Client: What surface of the target does my nanobody cover? The target is the antitoxin Xre/MbcA/ParS-like toxin-binding domain-containing protein from Chitinophaga cymbidii, possibly a single domain of it.

Target sequence: MEILNHVDKRISKDQLVELKDVICLSYQEIAELLDLTDRTLYLKKSGEVFSVSVSDHLYSLAYLYSSVYRAFMNKARADKWMRRPSKAFRNKTPLALCNTNIGMLAVEEELKRLKMGIY

Starting nanobody: QVQLVESGGGLVQAGGSLRLSCAASGFTISEFETWWYRQAPGKEREWVAAIYGSGDSTWYADSVKGRFTISRDNAKNTVYLQMNSLKPEDTAVYYCNVFNVSREGTLEIYWGQGTQVTVSA

The predicted pose of the binder on its target:
Amino acid sequence: MEILNHVDKRISKDQLVELKDVICLSYQEIAELLDLTDRTLYLKKSGEVFSVSVSDHLYSLAYLYSSVYRAFMNKARADKWMRRPSKAFRNKTPLALCNTNIGMLAVEEELKRLKMGIY
Amino acid sequence: QVQLVESGGGLVQAGGSLRLSCAASGFTISEFETWWYRQAPGKEREWVAAIYGSGDSTWYADSVKGRFTISRDNAKNTVYLQMNSLKPEDTAVYYCNVFNVSREGTLEIYWGQGTQVTVSA
């Protein structure tokens, strides 16, 4: 099981759709984060996989959201936090930073400060 | 072969109660986080409740706190949503879901097919 998961690093269209529904993003929103068009995502067929780079981005996004959900222990508040402009991010939302790996790391670091009571 | 199947939906009058079931097969549900969502016609899917870990950690959306209770029966590999004091605004298709991500590149997301709950005035 572990070996198969590591060998198959690519995310399928079906996994993207399931992830999108869990983290409550539209096709347009997730396409924007991946620097793709929503048409490109829509036209990809069931069973087809994304590139390694897009797949790695999706894994990172999923992992970040899982961390956010566990930190808030309330999905609705976690989702709101991801969409709330913050002075820590120069009035950008945490979600807006998730178009890059560096941005996602910054969101994770801010999340750690909130968990520790450091603002 | 992994499967989640919801049941227990139906038509009920306002103020009534229903218990939804989410039966898992192909994995041990107590080892995963289980989430309930609902989607009303013309609206986005919204989170309702979650249970994780040993079952001691439960979370609720503000709109259902005090009325809904999530629980788990490990022997039956089933998660429940007890819905009391139902209101017409609770009318929706209810879905159960498991979401599991690891740093080792695991991304496991399973949805049930949903069960309809209709609350009449």

Consultant: A mostly helical face. With both chains numbered sequentially, not by an antibody scheme, the binder's CDR3 lies across target L19, V22, Y59, A62 and Y63, while CDR1, CDR2 and the framework meet the stretch from Y69 to A76. Every structure and outcome here is a computed prediction, not a measurement.

Client: Each round mutates the baseline, the best binder so far. Is the E33D variant a stronger binder?

Consultant: Yes, predicted stronger, so it becomes the baseline. In CDR1, the shorter aspartate keeps the salt bridge to target R70 but no longer packs against it. Binder L107 gains a backbone hydrogen bond to target Q15, while some packing disappears elsewhere. The binder may settle differently, though the contacts don't clearly explain the gain.

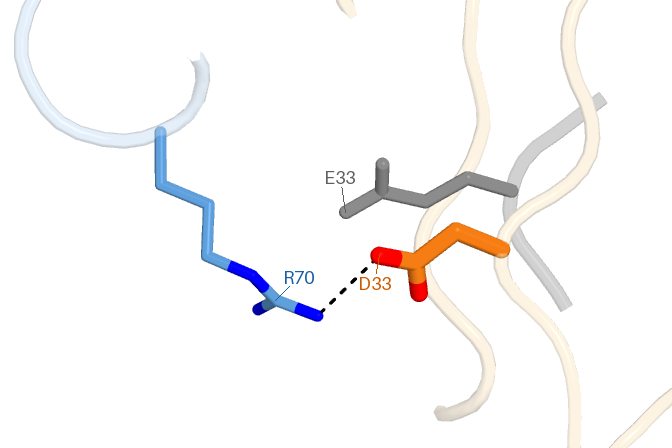
E33D beside target R70, with the old side chain gray, the new one orange and target residues blue. These views use one predicted model apiece and draw its polar contacts as dashes; the discussion ignores those that don't recur across predictions.

Client: Verdict on D33Q, E104R and G105R together?

Consultant: Predicted neutral, so the baseline stays. Binder Q33 trades the salt bridge for a hydrogen bond to target S66. In CDR3, R104 pairs with target E2, and R105 pairs with target D56 while lying against H6 and Y59. Gains and losses may cancel.

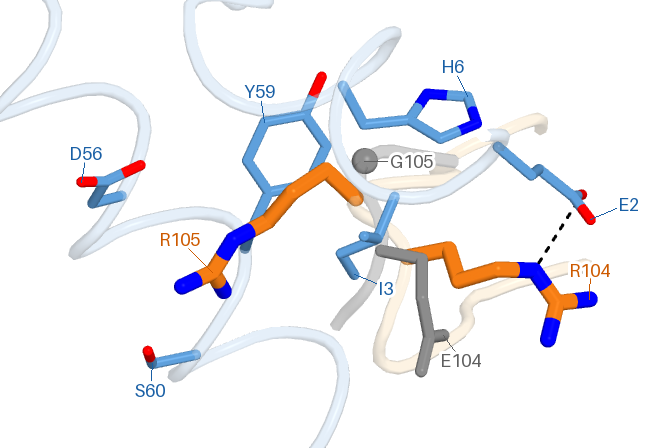
G105R and E104R with target E2, I3, H6, D56 and Y59.

Client: How does E104S compare with the baseline in affinity?

Consultant: It matches closely in the predictions and isn't kept. The glutamate rests against target I3, whereas serine makes no lasting contact, so that packing seems to matter little.

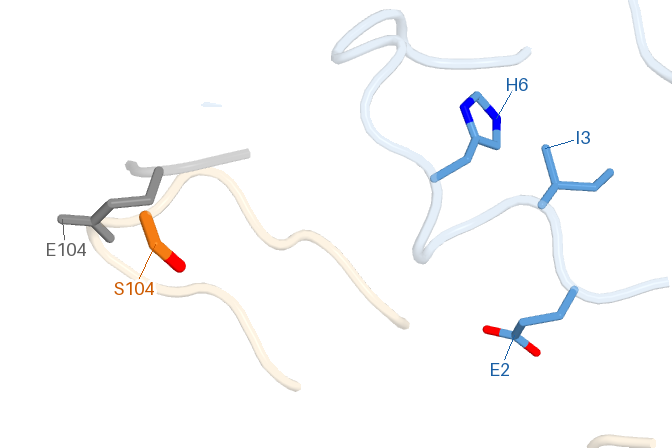
E104S near target E2, I3 and H6.

Client: Does I109F bind less well than the baseline?

Consultant: Yes, less well by prediction. Both side chains at this CDR3 position touch target E18, L19 and V22, but the binder's framework loses packing, Y37 against target K75 and W111 against target V22. The bulkier ring probably disturbs the fit.

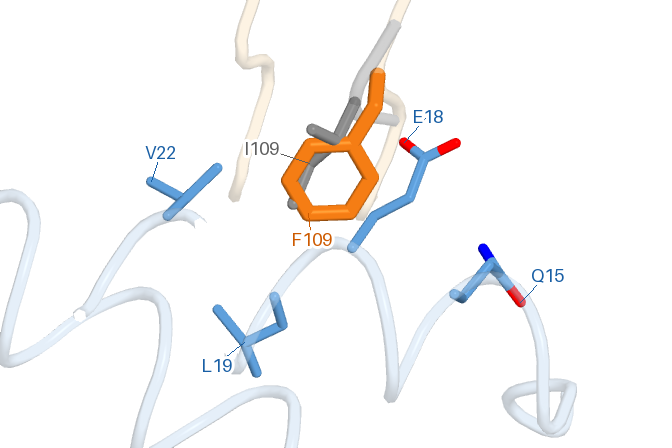
I109F among target Q15, E18, L19 and V22.

Client: How does L107R stack up against the baseline?

Consultant: Far behind in predicted binding. This CDR3 leucine nestles against target I11 and Y59, and its backbone bonds to Q15. With arginine, no reliable binding arrangement emerges. A long, charged side chain likely suits that greasy patch poorly.

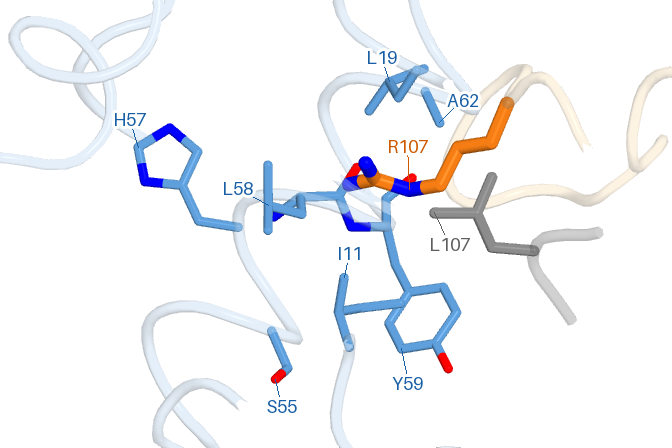
L107R laid onto the earlier design's pose, with target I11, L19, L58, Y59 and A62.

Client: Is the I109N variant a stronger binder?

Consultant: No, it's predicted to be much weaker, and its placement on the target is uncertain. Isoleucine covers target L19 and V22, which a polar amide would do poorly. Given I109F, the position seems to want a nonpolar side chain of modest size.

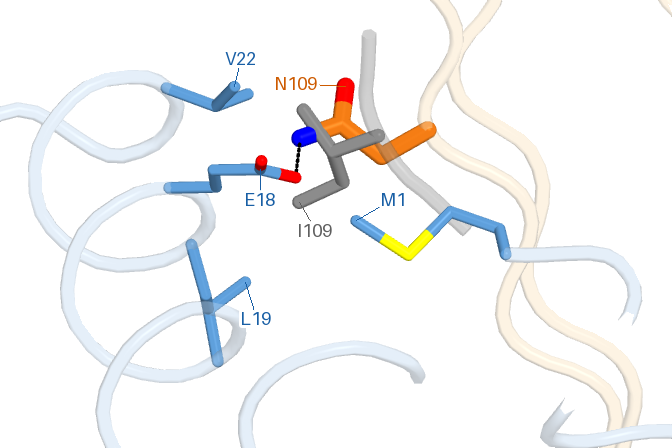
I109N near target E18, L19 and V22.

Client: Verdict on Y52L?

Consultant: Beneficial in the predictions, and carried forward. Tyrosine and leucine at this CDR2 position both lean on target R70. The contacts don't show why leucine does better, but it may fit more easily beside the arginine.

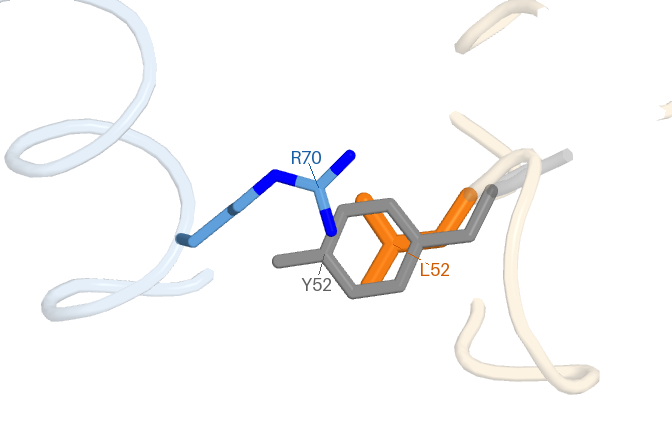
Y52L beside target R70.

Client: How does L52F compare in affinity?

Consultant: It falls short of the baseline as modelled. Phenylalanine still meets target R70, but binder I109 loses touch with target V22. Both aromatics trail leucine, which suggests the ring is the drawback, more than tyrosine's hydroxyl.

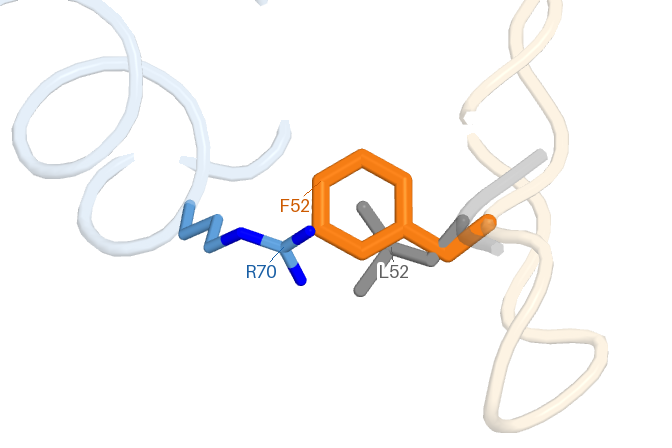
L52F beside target R70.

Client: Does the variant with L52M, S54D, G105R and T106N bind less well?

Consultant: No, it's predicted to bind better and becomes the baseline. Binder M52 only grazes target R70, but D54, also in CDR2, forms a salt bridge with it. Where glycine offered just a backbone bond to target Y59, R105 adds packing, a salt bridge to target D56 and hydrogen bonds to the backbone of H6 and K9. Binder N106 contributes little contact. Matching charges plausibly helps, but no single mutation can take the credit.

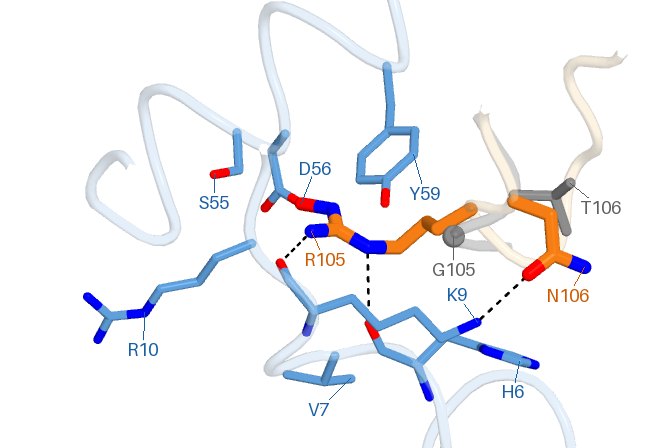
G105R and T106N with target H6, K9, D56 and Y59.

Client: How do D33Y, D54S and F99V together stack up?

Consultant: Far behind, by prediction. Both salt bridges to target R70 vanish, though binder Y33 hydrogen-bonds to it. In CDR3, V99 packs against target V22, where phenylalanine was brushing A62 and S66. Binder R105 also loosens its hold on target H6 and K9. Leaving R70 without an acid may hurt, but the effects can't be separated.

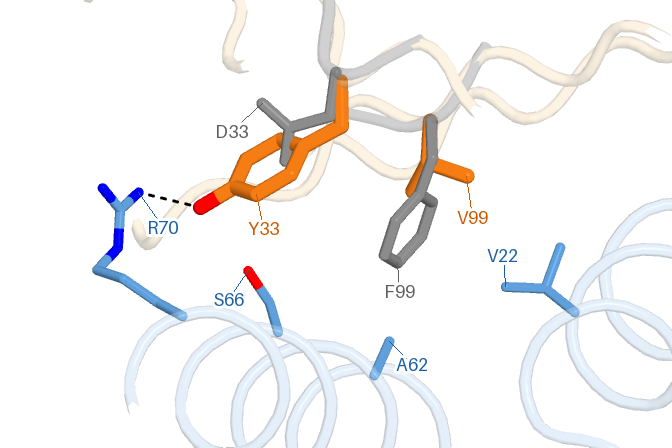
D33Y and F99V with target V22, A62, S66 and R70.

Client: Is the variant with R103P, N106I and L107I a stronger binder?

Consultant: No, it's predicted to be weaker. Proline gives up the arginine's packing against target Y63, and binder I106 stays marginal. Binder I107 touches target Y59 and A62 but loses I11 and the backbone bond to Q15, while R105 lets go of target H6. Proline and branched side chains may reshape CDR3 unfavorably.

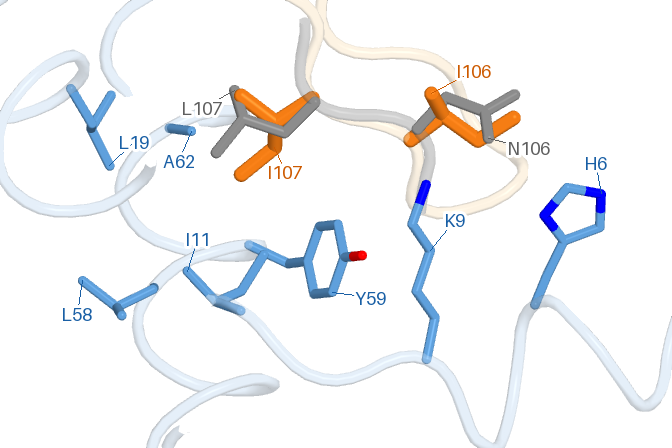
L107I and N106I with target K9, I11, Y59 and A62.

Client: Verdict on G55D, E108F and I109V?

Consultant: Predicted beneficial, and all are carried forward. Binder positions 55 and 108 make no sustained target contact before or after. Binder V109 keeps only target E18, releasing L19 and V22, while F99 gains packing on target V22, A62 and S66. Valine may make room for that ring, although the other mutations could act indirectly.

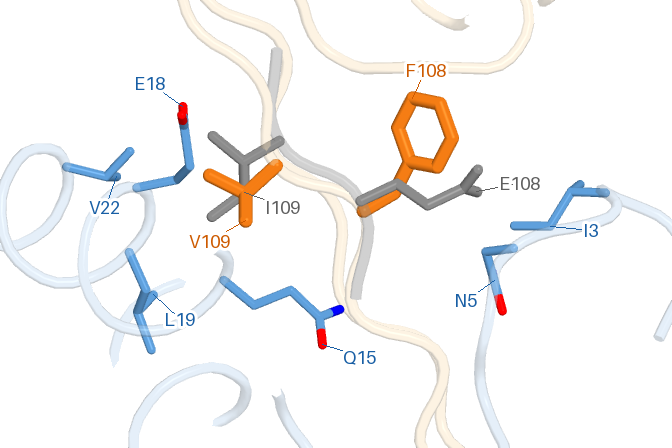
I109V and E108F with target Q15, E18, L19 and V22.

Client: How does F32Y compare in affinity?

Consultant: It's a close match as computed, so the baseline stands. Neither ring at this CDR1 position engages the target consistently, so an extra hydroxyl presumably changes little.

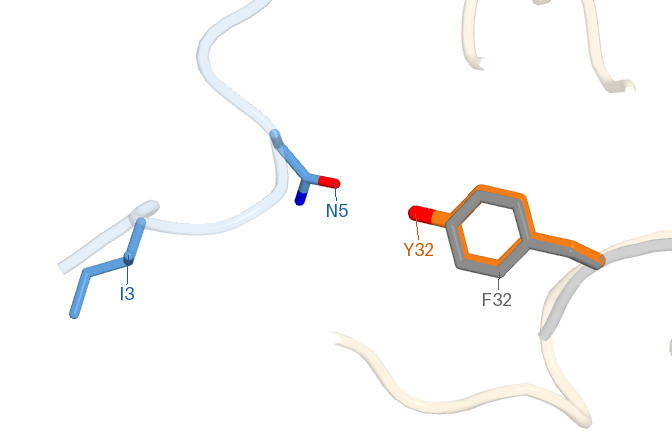
F32Y with target I3 and N5.

Client: Does the variant with D33Q, D54E and W59Y bind less well?

Consultant: Yes, far less well in the predictions. Binder Q33 bonds to target S66 and E54 hardly reaches R70, so both salt bridges go, even though glutamate keeps the charge. In CDR2, W59 spans target Y69, R70 and M73, but the smaller tyrosine retains only M73. D33Q appeared earlier in a neutral combination, so the cost may come from stripping R70 of several partners at once.

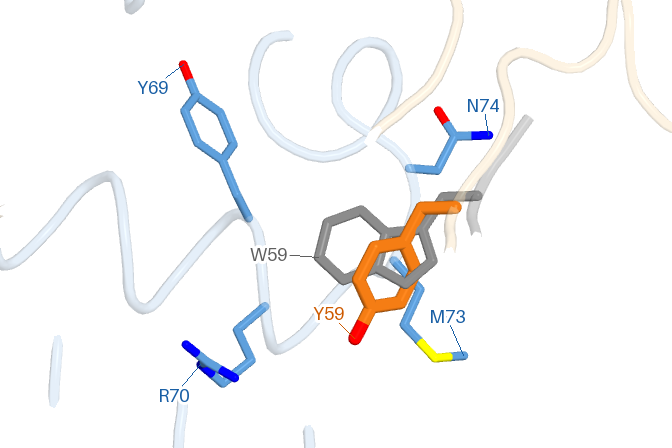
Binder W59Y with target Y69, R70, M73 and N74.

Client: How do F32Q, N106D and F108L together stack up?

Consultant: Roughly level in predicted binding, and not adopted. Binder positions 32 and 108 still make no regular target contact. Binder D106 gains a salt bridge to target K9, and E104 picks up target H6. Such contacts at the rim may be worth little, since water competes for them.

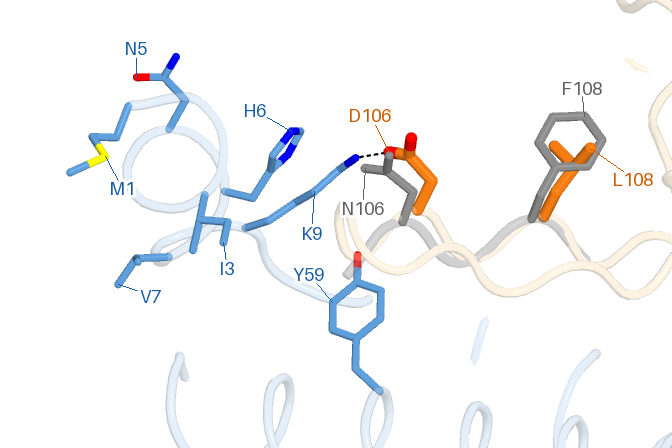
N106D and F108L with target H6, K9 and Y59.

Client: Is the variant with F99S, R105Y, N106R and V109I a stronger binder?

Consultant: No, it's predicted to be far weaker, with no trustworthy placement on the target. Serine removes a ring that touches target L19, V22, A62, S66 and Y69, and tyrosine cannot replace the arginine's salt bridge to target D56. Those are the likeliest causes, since binder position 106 makes little contact and I109 served in earlier baselines.

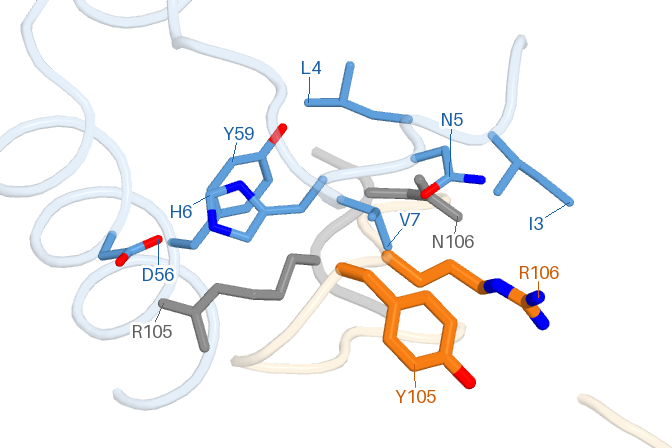
R105Y and N106R with target H6, V7, D56 and Y59.

Client: Verdict on D54A?

Consultant: Neutral by prediction, so D54 stays. Alanine drops the salt bridge to target R70 at no evident cost, perhaps because binder D33 still supplies a countercharge. This also argues against crediting S54D alone for the earlier gain.

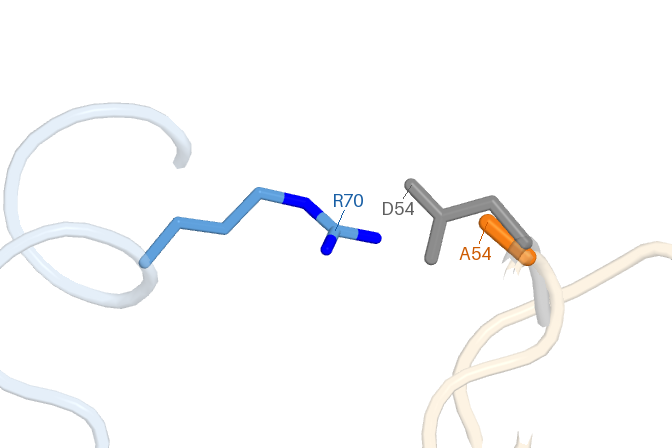
D54A near target R70.

Client: How does the variant with D54E, F99Q and S102P compare in affinity?

Consultant: It falls far short of the baseline in the predictions. The binder shifts on the target, and none of the new side chains holds a contact. Binder V101 leaves target A62, and R103 leaves Y63. Since D54 seems dispensable, I suspect the loss of the F99 ring, or proline bending CDR3.

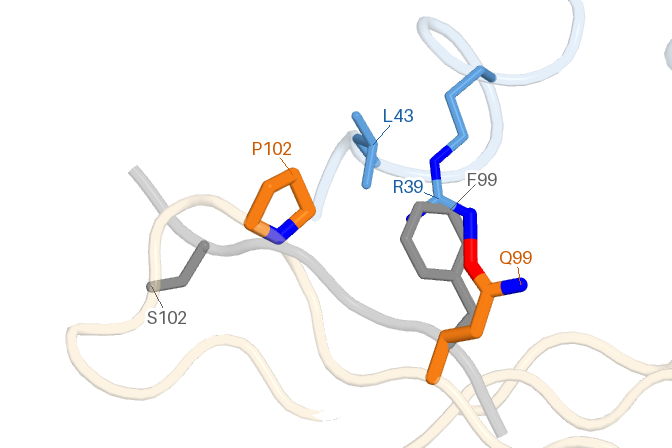
F99Q and S102P, with the old binder laid onto the new pose, near target R39 and L43.

Client: Which design is best overall?

Consultant: The baseline set by G55D, E108F and I109V, which also carries E33D, Y52M, S54D, G105R and T106N relative to the start. It is predicted to bind far better than the starting nanobody, with a confidently modelled interface.

Its sequence: QVQLVESGGGLVQAGGSLRLSCAASGFTISEFDTWWYRQAPGKEREWVAAIMGDDDSTWYADSVKGRFTISRDNAKNTVYLQMNSLKPEDTAVYYCNVFNVSRERNLFVYWGQGTQVTVSA

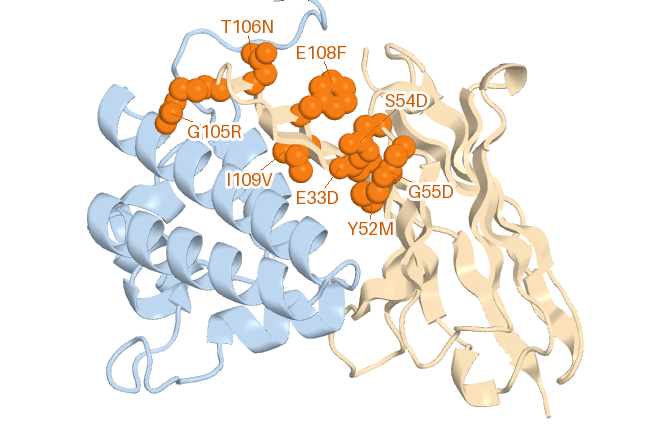
The whole final complex, with the target pale blue, the binder pale orange and side chains that differ from the start as orange spheres.

Client: So what does this target want from a binder?

Consultant: The predictions favor a nonpolar center with matching charges around it. Binder F99 supplies a large ring among target L19, V22, A62, S66 and Y69. Every variant replacing it does far worse, though always alongside other mutations. Beside it, they favor valine or isoleucine at binder position 109 and leucine at 107, with binder V101 and R103 against target Y63.

Around target R70, they favor a short acid at binder position 33, a nonaromatic side chain such as leucine or methionine at 52, and probably the broad ring of binder W59. The extra acid at 54 looks optional. Binder R105 complements target D56, though its benefit is never isolated. Binder W35, Y37 and W47 around target K75, D62 paired with target R77, and W111 against target E18, D21 and V22 complete the interface, but go untested.

Binder positions 32, 104, 106 and 108 appear tolerant. The predictions disfavor arginine at 107, asparagine or phenylalanine at 109 and aromatics at 52. More tentatively, they warn against prolines at 102 or 103 and against leaving target R70 with several partners missing.